The target is a DUF2642 domain-containing protein from Bacillales, possibly one domain of it: MQNQAPQMITIIDPYVYQTLQTVIGKDLVIQTTRDTVRGNLTDVKPDHIVLKANGDSVFFIRIQQIVSIMPDND

The starting binder is a nanobody: EVQLLESGGGEVQPGGSLRLSCAASGFTLSFAFEHWYRQAPGKQREWVSTITDSQDIYYAESVKGRFTISRDNAKNTLYLQMSSLRAEDTAVYYCARIDDGIGPDFVWGQGTLVTVKP

Predicted complex (target, then binder):
Amino acid sequence: MQNQAPQMITIIDPYVYQTLQTVIGKDLVIQTTRDTVRGNLTDVKPDHIVLKANGDSVFFIRIQQIVSIMPDND
Amino acid sequence: EVQLLESGGGEVQPGGSLRLSCAASGFTLSFAFEHWYRQAPGKQREWVSTITDSQDIYYAESVKGRFTISRDNAKNTLYLQMSSLRAEDTAVYYCARIDDGIGPDFVWGQGTLVTVKP
């Protein structure tokens, strides 16, 4: 019985998470609910990913906000 | 509306330490990732460190091993413990929050100056 503060949970789409794990180190185009981001996938966690873009920009994207994941052929 | 105020900057000798604080005011139930950035004179603002709400922590290579990011949820305050400071760490340090997603939705503080004397 739980009578404590709420536990945090992560809802994972297993295809999205597993797909992302296979492309660590690759250049991607990520469409989110708000914008489209281009960068190198440097880390994948159950709840977010990290992309490194040009000019040493680093983007942290929640997996739940990802709409599509596309290879960047360049 | 969330407002961020940095403090703890000052003058320090090389090899010294400082702890920066970022107090957040305003009430929200949604958390963004929390960041430290810095801007040295004549340079672009650069990313320093990030802590996520799941407590994953990231550092720029130039500060890894010397800086530690942390958060005190009871005080609604983000910290950056800086050690082994070098002249190249001289900059205005900013905390920032970004809501979910990407781009210009950063909420920024006003900055706190850190000067490492030669």
């Amino acid at each position: 019985m739980q009578n404590q503060a709420p536990q945090m949970i992560t809802i994972i789409d297993p295809y999205v998470y597993q797909t992302l794990q296979t492309v660590i180190g690759k250049d991607l185009v990520i469409q989110t609910t708000r914008d489209t981001v281009r960068g190198n996938l440097t880390d994948v966690k159950p709840d977010h990913i990290v992309l490194k873009a040009n000019g040493d920009s680093v983007f942290f994207i929640r997996i739940q906000q990802i709409v599509s994941i596309m290879p960047d052929n360049d | 509306e969330v407002q961020l105020l940095e403090s703890g900057g000052g003058e320090v000798q090389p090899g010294g330490s400082l702890r920066l604080s970022c107090a957040a005011s305003g009430f929200t139930l949604s958390f963004a990732f929390e960041h430290w950035y810095r801007q040295a004179p004549g340079k672009q603002r650069e990313w320093v460190s990030t802590i996520t709400d799941s407590q994953d922590i990231y550092y720029a290579e130039s500060v890894k091993g010397r800086f530690t990011i942390s958060r005190d949820n009871a005080k609604n305050t983000l910290y950056l413990q800086m050690s082994s400071l070098r002249a190249e760490d001289t900059a205005v340090y900013y905390c920032a929050r970004i809501d979910d997603g990407i781009g210009p939705d950063f909420v920024w503080g006003q900055g706190t100056l850190v000067t490492v004397k030669p």

The site lies mostly on the target's strands, where V50, V58, F59 and F60 offer a hydrophobic surface alongside H48 and the charged R34, D43, K45, D47 and R62. Numbering is sequential along each chain and follows no antibody scheme. All structures and changes in binding are predicted, not measured. Each mutant is built on and compared with the best design so far, called the reference.

Problem: Binder T50, in CDR2, rests against target F60. Hypothetically, would T50V make binding worse or better?

Solution: Worse, by prediction. The mutant has no reliable pose. Valine is about the size of threonine, so the lost hydroxyl may matter.

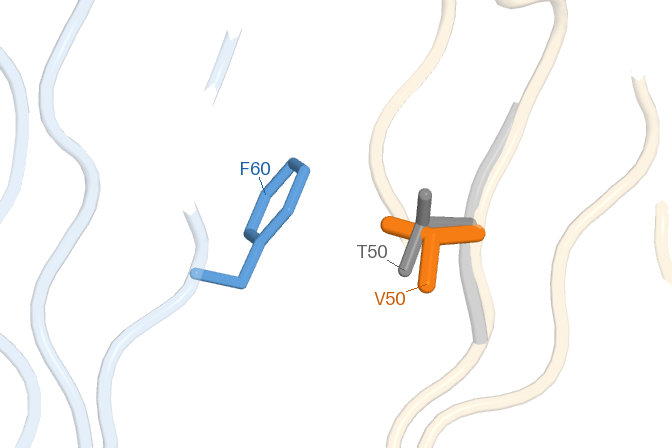
T50V beside target F60, with the old side chain gray, the new one orange and the target's residues blue. Here and below, any dashes link polar atoms that lie close in one sampled model; some don't hold up in repeat predictions, and the text doesn't count them.

Problem: Binder Y58, in CDR2, lies against target D43, H48, V50 and F60, hydrogen-bonding to H48. What does Y58V do to the interaction?

Solution: It greatly loosens the predicted interaction. The pose is uncertain, but valine probably cannot span the surface that the ring covers.

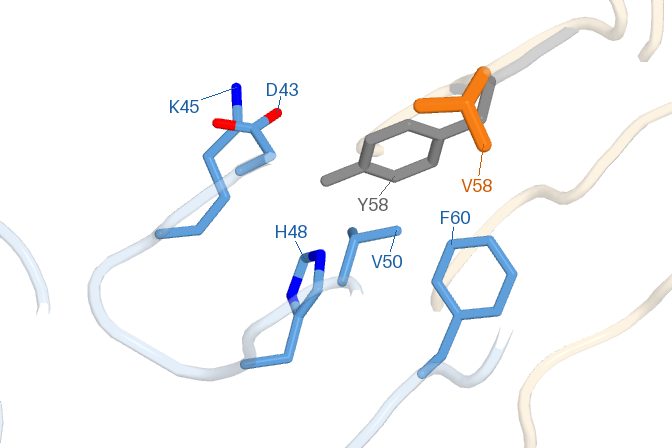
Y58V laid onto the earlier pose, with target D43, K45, H48, V50 and F60.

Problem: Binder F33, in CDR1, contacts target H48, F60 and R62. After F33W, does the binder attach better?

Solution: No, it is predicted to attach less well, and it cannot be placed with confidence. The larger ring may crowd this spot.

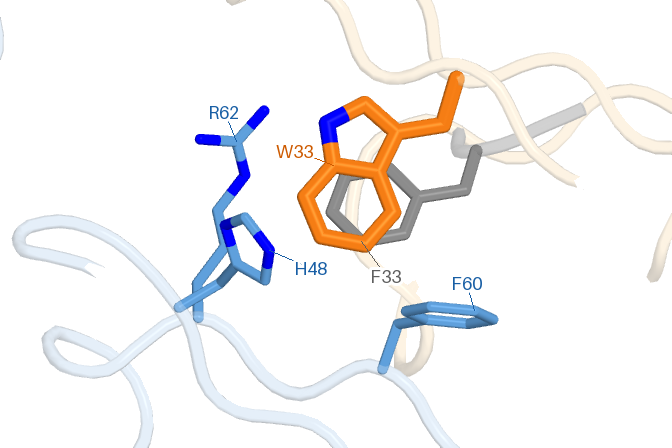
F33W with target H48, F60 and R62.

Problem: Binder A32, in CDR1, only grazes target R62. Would A32Y make binding worse or better?

Solution: Better, as computed, and this mutant becomes the reference. Tyrosine also just brushes R62, so the contacts do not explain the gain.

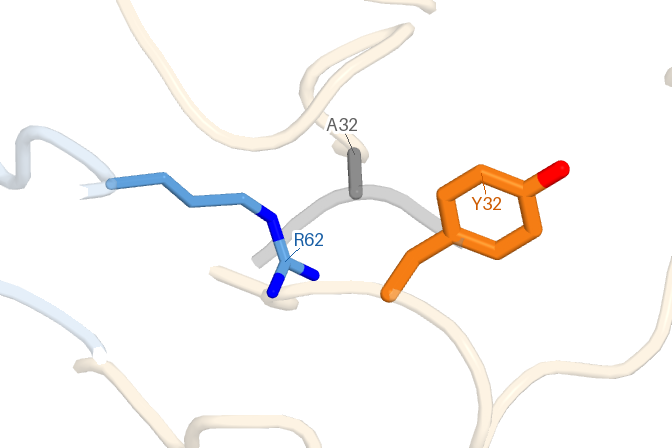
A32Y beside target R62.

Problem: With Y32 now next door, what does F33W do at the binder position that meets target H48, F60 and R62?

Solution: It sharply loosens the modelled interaction, again without a dependable pose. Tryptophan seems to fit poorly with either neighbour.

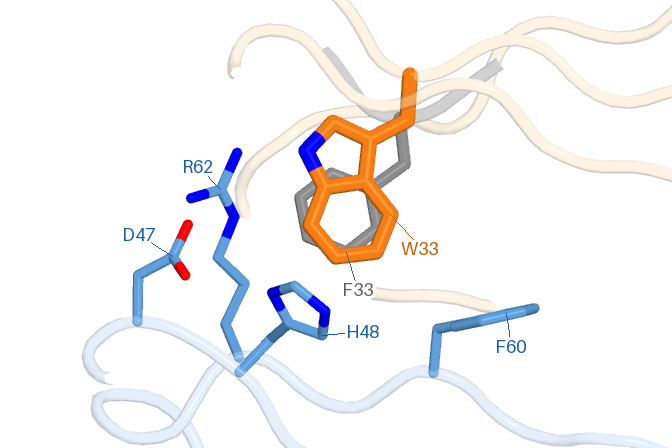
F33W with target D47, H48, F60 and R62.

Problem: F33Y adds a hydroxyl to that same binder ring against target H48, F60 and R62. Could you say whether the binder then attaches better?

Solution: No, predicted attachment is far weaker. No trustworthy pose emerges, but the hydroxyl may lack room or a hydrogen-bond partner.

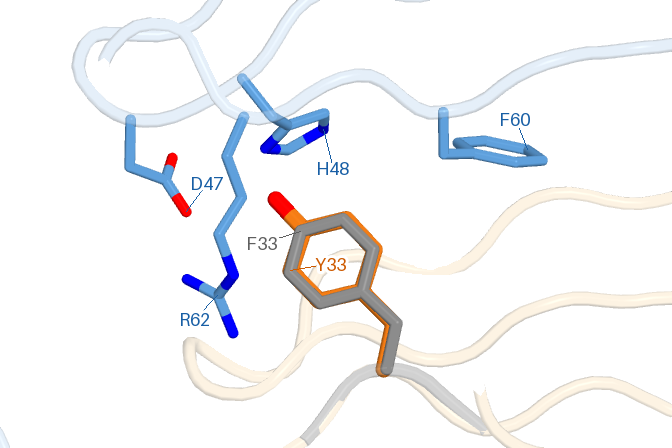
F33Y laid onto the earlier pose, with target D47, H48, F60 and R62.

Problem: Binder Y58 now hydrogen-bonds to target D43 and H48 while covering V50 and F60. Would Y58N make binding worse or better?

Solution: Far worse, by prediction, with the pose unresolved. Asparagine can form hydrogen bonds but presumably lacks the reach and packing surface needed here.

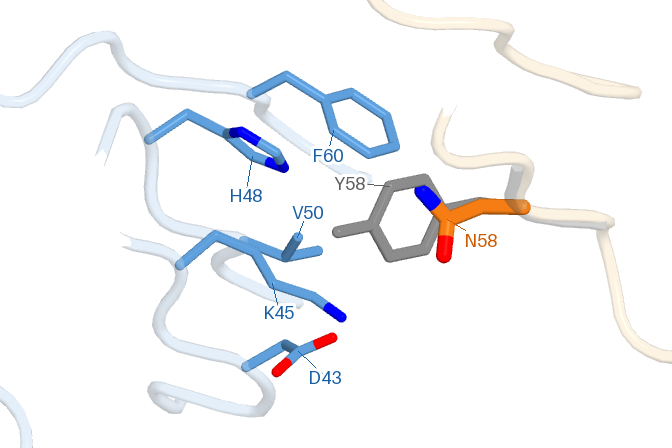
Y58N laid onto the earlier pose, with target D43, K45, H48, V50 and F60.

Problem: Binder D100, in CDR3, forms a salt bridge with target R34 in this reference. What does D100E do to the interaction?

Solution: Nothing notable; the computed interaction holds, and D100 stays. Glutamate keeps the bridge and also leans on R34, so its extra length apparently adds little.

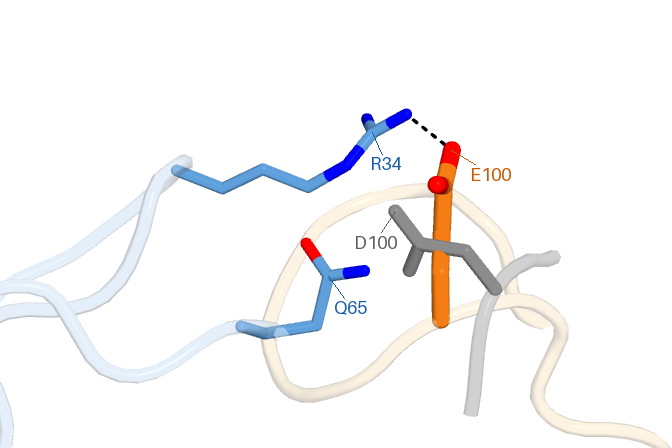
D100E with target R34 and Q65.

Problem: Binder T50 touches target F60. After T50W, does the binder attach better?

Solution: No, it is expected to attach much less well, and its placement is uncertain. Tryptophan may be too bulky; since valine also loses ground, the position seems to favor something both small and polar.

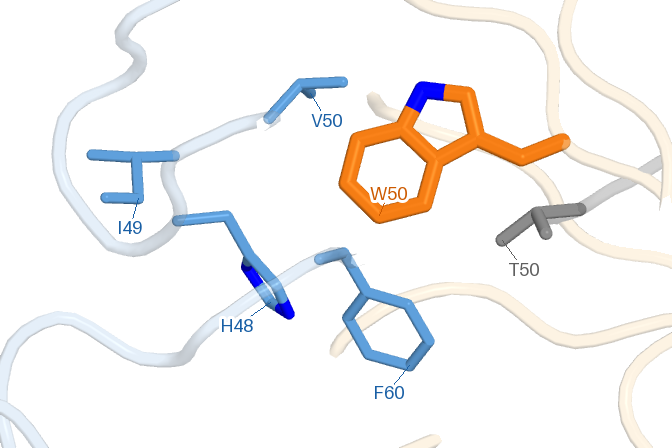
T50W with target H48, I49, V50 and F60.

Problem: Binder F31, in CDR1, rests on target M8, while binder Q55, in CDR2, has no steady contact. Would F31D with Q55G make binding worse or better?

Solution: Better, as modelled, and both changes enter the reference. D31 only skims target R62, and G55 makes no lasting contact. These contacts do not explain the gain, and neither change can be credited alone.

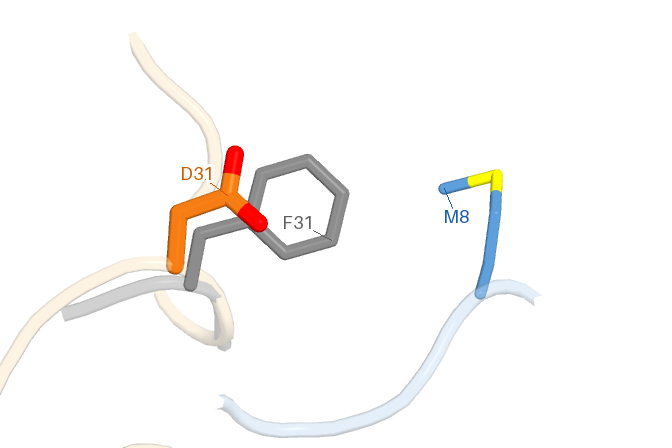
F31D with target M8.

Problem: Binder I98, in CDR3, has no consistent partner on the target. What does I98Q do to the interaction?

Solution: It greatly tightens the predicted interaction and is carried forward. Q98 hydrogen-bonds to the backbone of target F60, and binder D100 gains a backbone hydrogen bond to target Q65. The amide probably anchors CDR3 to the strand in a way isoleucine cannot.

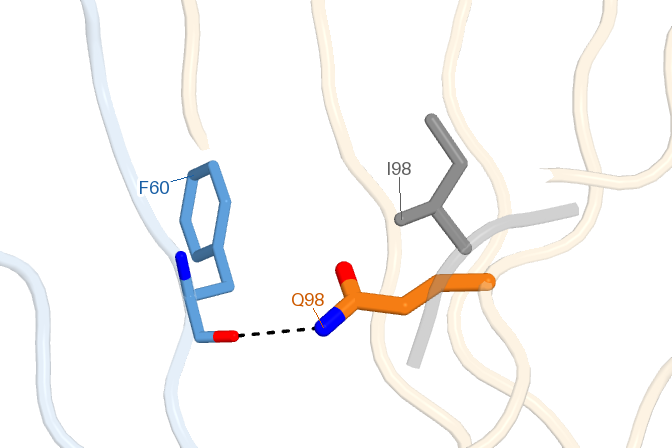
I98Q beside target F60.

Problem: Binder D56, in CDR2, lies against target K45 and H48, near the like-charged D47. After D56K, does the binder attach better?

Solution: No, it is predicted to attach less well. Lysine still touches K45 and H48, but its positive charge now sits near that of K45, which likely repels it.

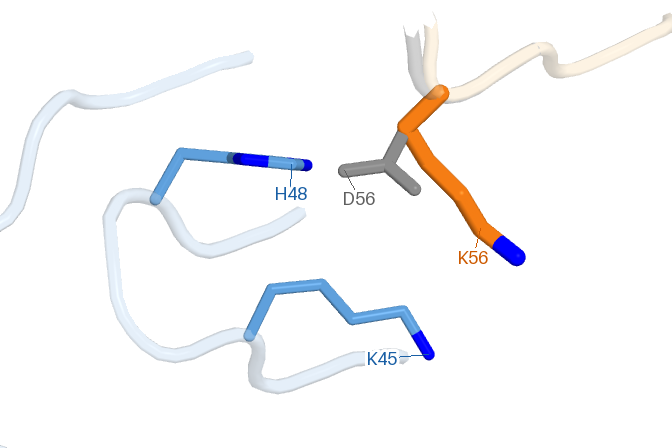
D56K with target K45 and H48, the old binder laid onto the new pose.

Problem: Binder Q98 bonds to the backbone of target F60; binder D100 touches target R34 and has a backbone hydrogen bond to Q65. Would Q98N with D100E make binding worse or better?

Solution: Far worse, as computed. N98 has no steady contact, while E100 forms a salt bridge with R34 and touches Q65. Binder D99 gains a salt bridge to target R62, and binder G101 a backbone bond to F60, without making up the loss. Asparagine may be too short, though this pair alone cannot assign the cause.

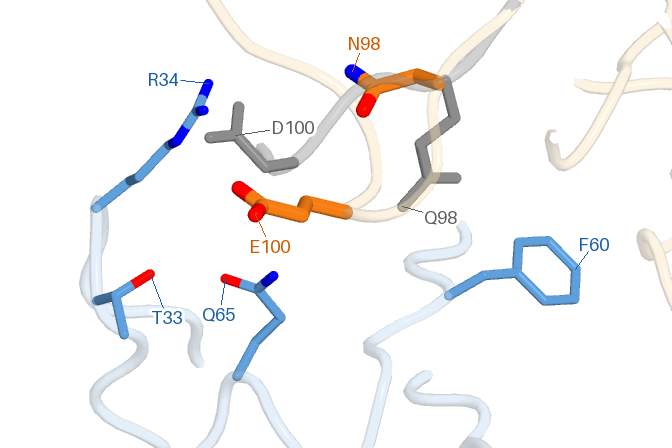
Q98N and D100E with target T33, R34, F60 and Q65, the old binder laid onto the new pose.

Problem: Binder D31 grazes target R62, and binder I102, in CDR3, contacts target D35, V37 and F59. What do D31N and I102N together do to the interaction?

Solution: Nothing notable is predicted, and the reference stands. N31 makes a backbone hydrogen bond to R62, while N102 hydrogen-bonds to D35 and keeps F59 but loses V37. Binder D100 loses its bond to target Q65, and binder E46 nears the like-charged target D56. Gains and losses may cancel.

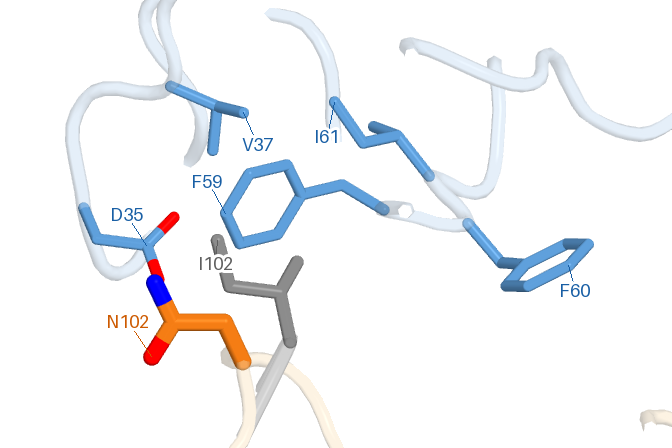
I102N with target D35, V37, F59, F60 and I61.

Problem: Binder Y58 spans target D43, H48, V50 and F60, hydrogen-bonding to the first two. After Y58T, does the binder attach better?

Solution: No, modelled attachment is far weaker. Threonine reaches only F60. Binder T52, S54 and D100 also lose their links to target H48, D47 and Q65 respectively, suggesting that the tyrosine steadies the wider interface.

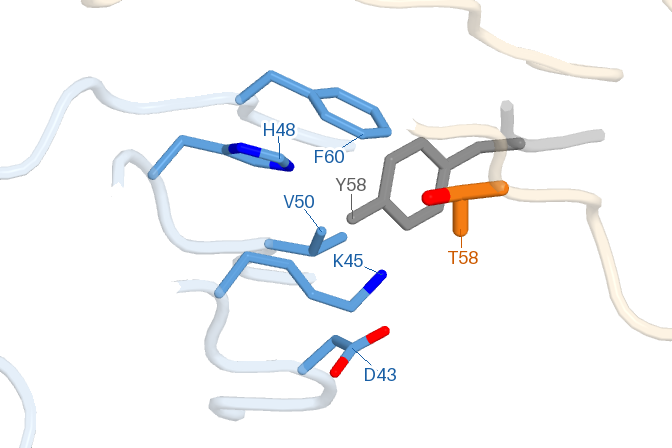
Y58T with target D43, K45, H48, V50 and F60.

Problem: Binder Q98 hydrogen-bonds to the backbone of target F60. Hypothetically, would Q98Y make binding worse or better?

Solution: Far worse, by prediction. Tyrosine merely brushes target V58 and F60, and the hydrogen bond disappears, as does that between binder D100 and target Q65. The position seems to need glutamine's particular reach and polar tip.

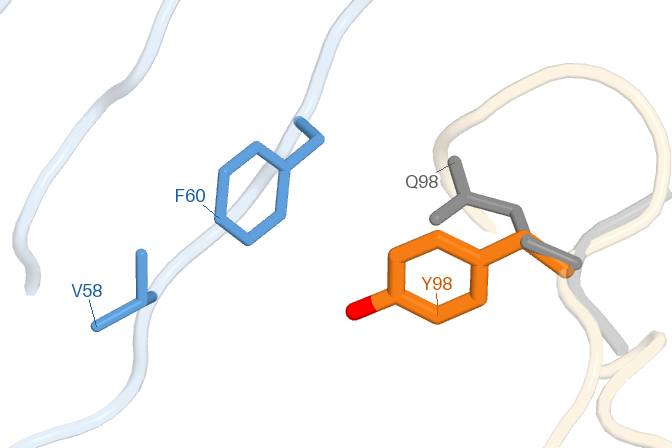
Q98Y with target V58 and F60.

Problem: Binder D100 leans on target R34 and has a backbone hydrogen bond to Q65. What does D100S do to the interaction?

Solution: The predicted interaction holds, and the reference is unchanged. Serine hydrogen-bonds to R34 and keeps the Q65 bond, so a negative charge appears dispensable here.

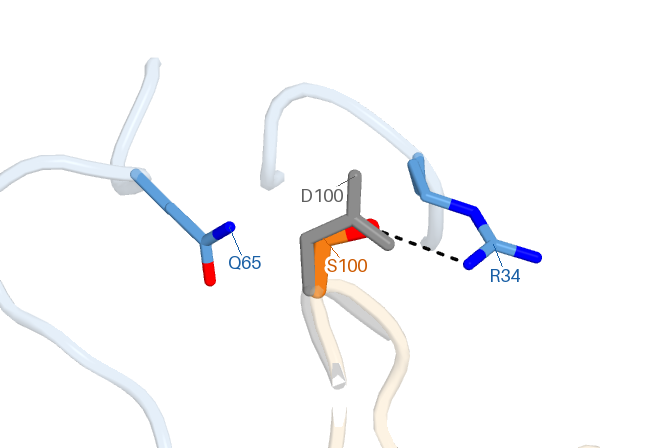
D100S with target R34 and Q65, the old binder laid onto the new pose.

Problem: Binder D100 still meets target R34 and Q65. Could you say whether, after D100E alone on this reference, the binder attaches better?

Solution: No, it is expected to attach about as before, so D100 stays. Glutamate forms a salt bridge with R34 and retains the backbone bond to Q65. This points to Q98N as the likely cause of the earlier pair's loss.

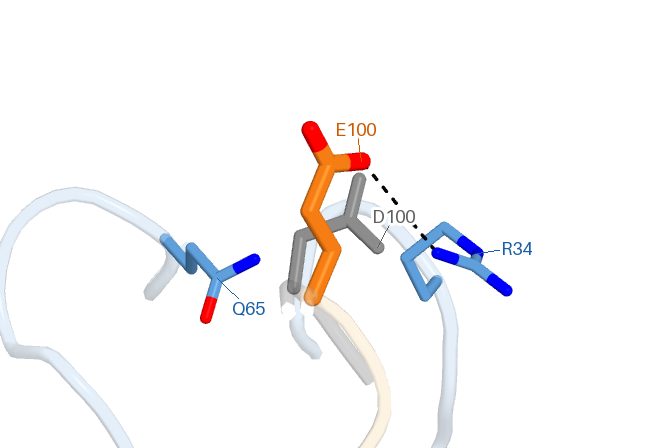
D100E with target R34 and Q65.

The best design overall carries F31D, A32Y, Q55G and I98Q, and is predicted to bind far better than the start: EVQLLESGGGEVQPGGSLRLSCAASGFTLSDYFEHWYRQAPGKQREWVSTITDSGDIYYAESVKGRFTISRDNAKNTLYLQMSSLRAEDTAVYYCARQDDGIGPDFVWGQGTLVTVKP

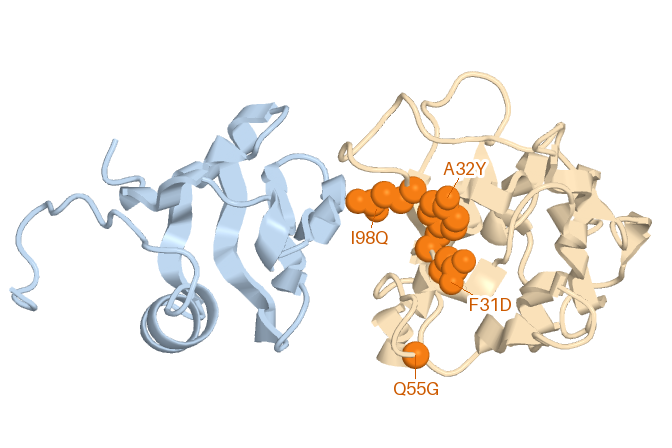
The whole final complex, target pale blue and binder pale orange, with side chains that differ from the start as orange spheres.

The predictions favor a binder that covers target H48 and F60 with two aromatic residues, phenylalanine at 33 and tyrosine at 58, the latter also hydrogen-bonding to target D43 and H48. Binder H35, W47 and a small, polar T50 complete the packing around F60. Glutamine at binder 98, reaching the backbone of F60, gives the largest gain. Tyrosine at 32 and the pairing of D31 with G55 also help the binder, for reasons the contacts leave open, while position 100 accepts aspartate, glutamate or serine.

They disfavor enlarging the binder's ring at 33, replacing the ring at 58 with a short side chain, placing valine or tryptophan at 50, and putting lysine at 56 beside target K45. At binder 98, they argue against any side chain that cannot make the hydrogen bond to the target's backbone.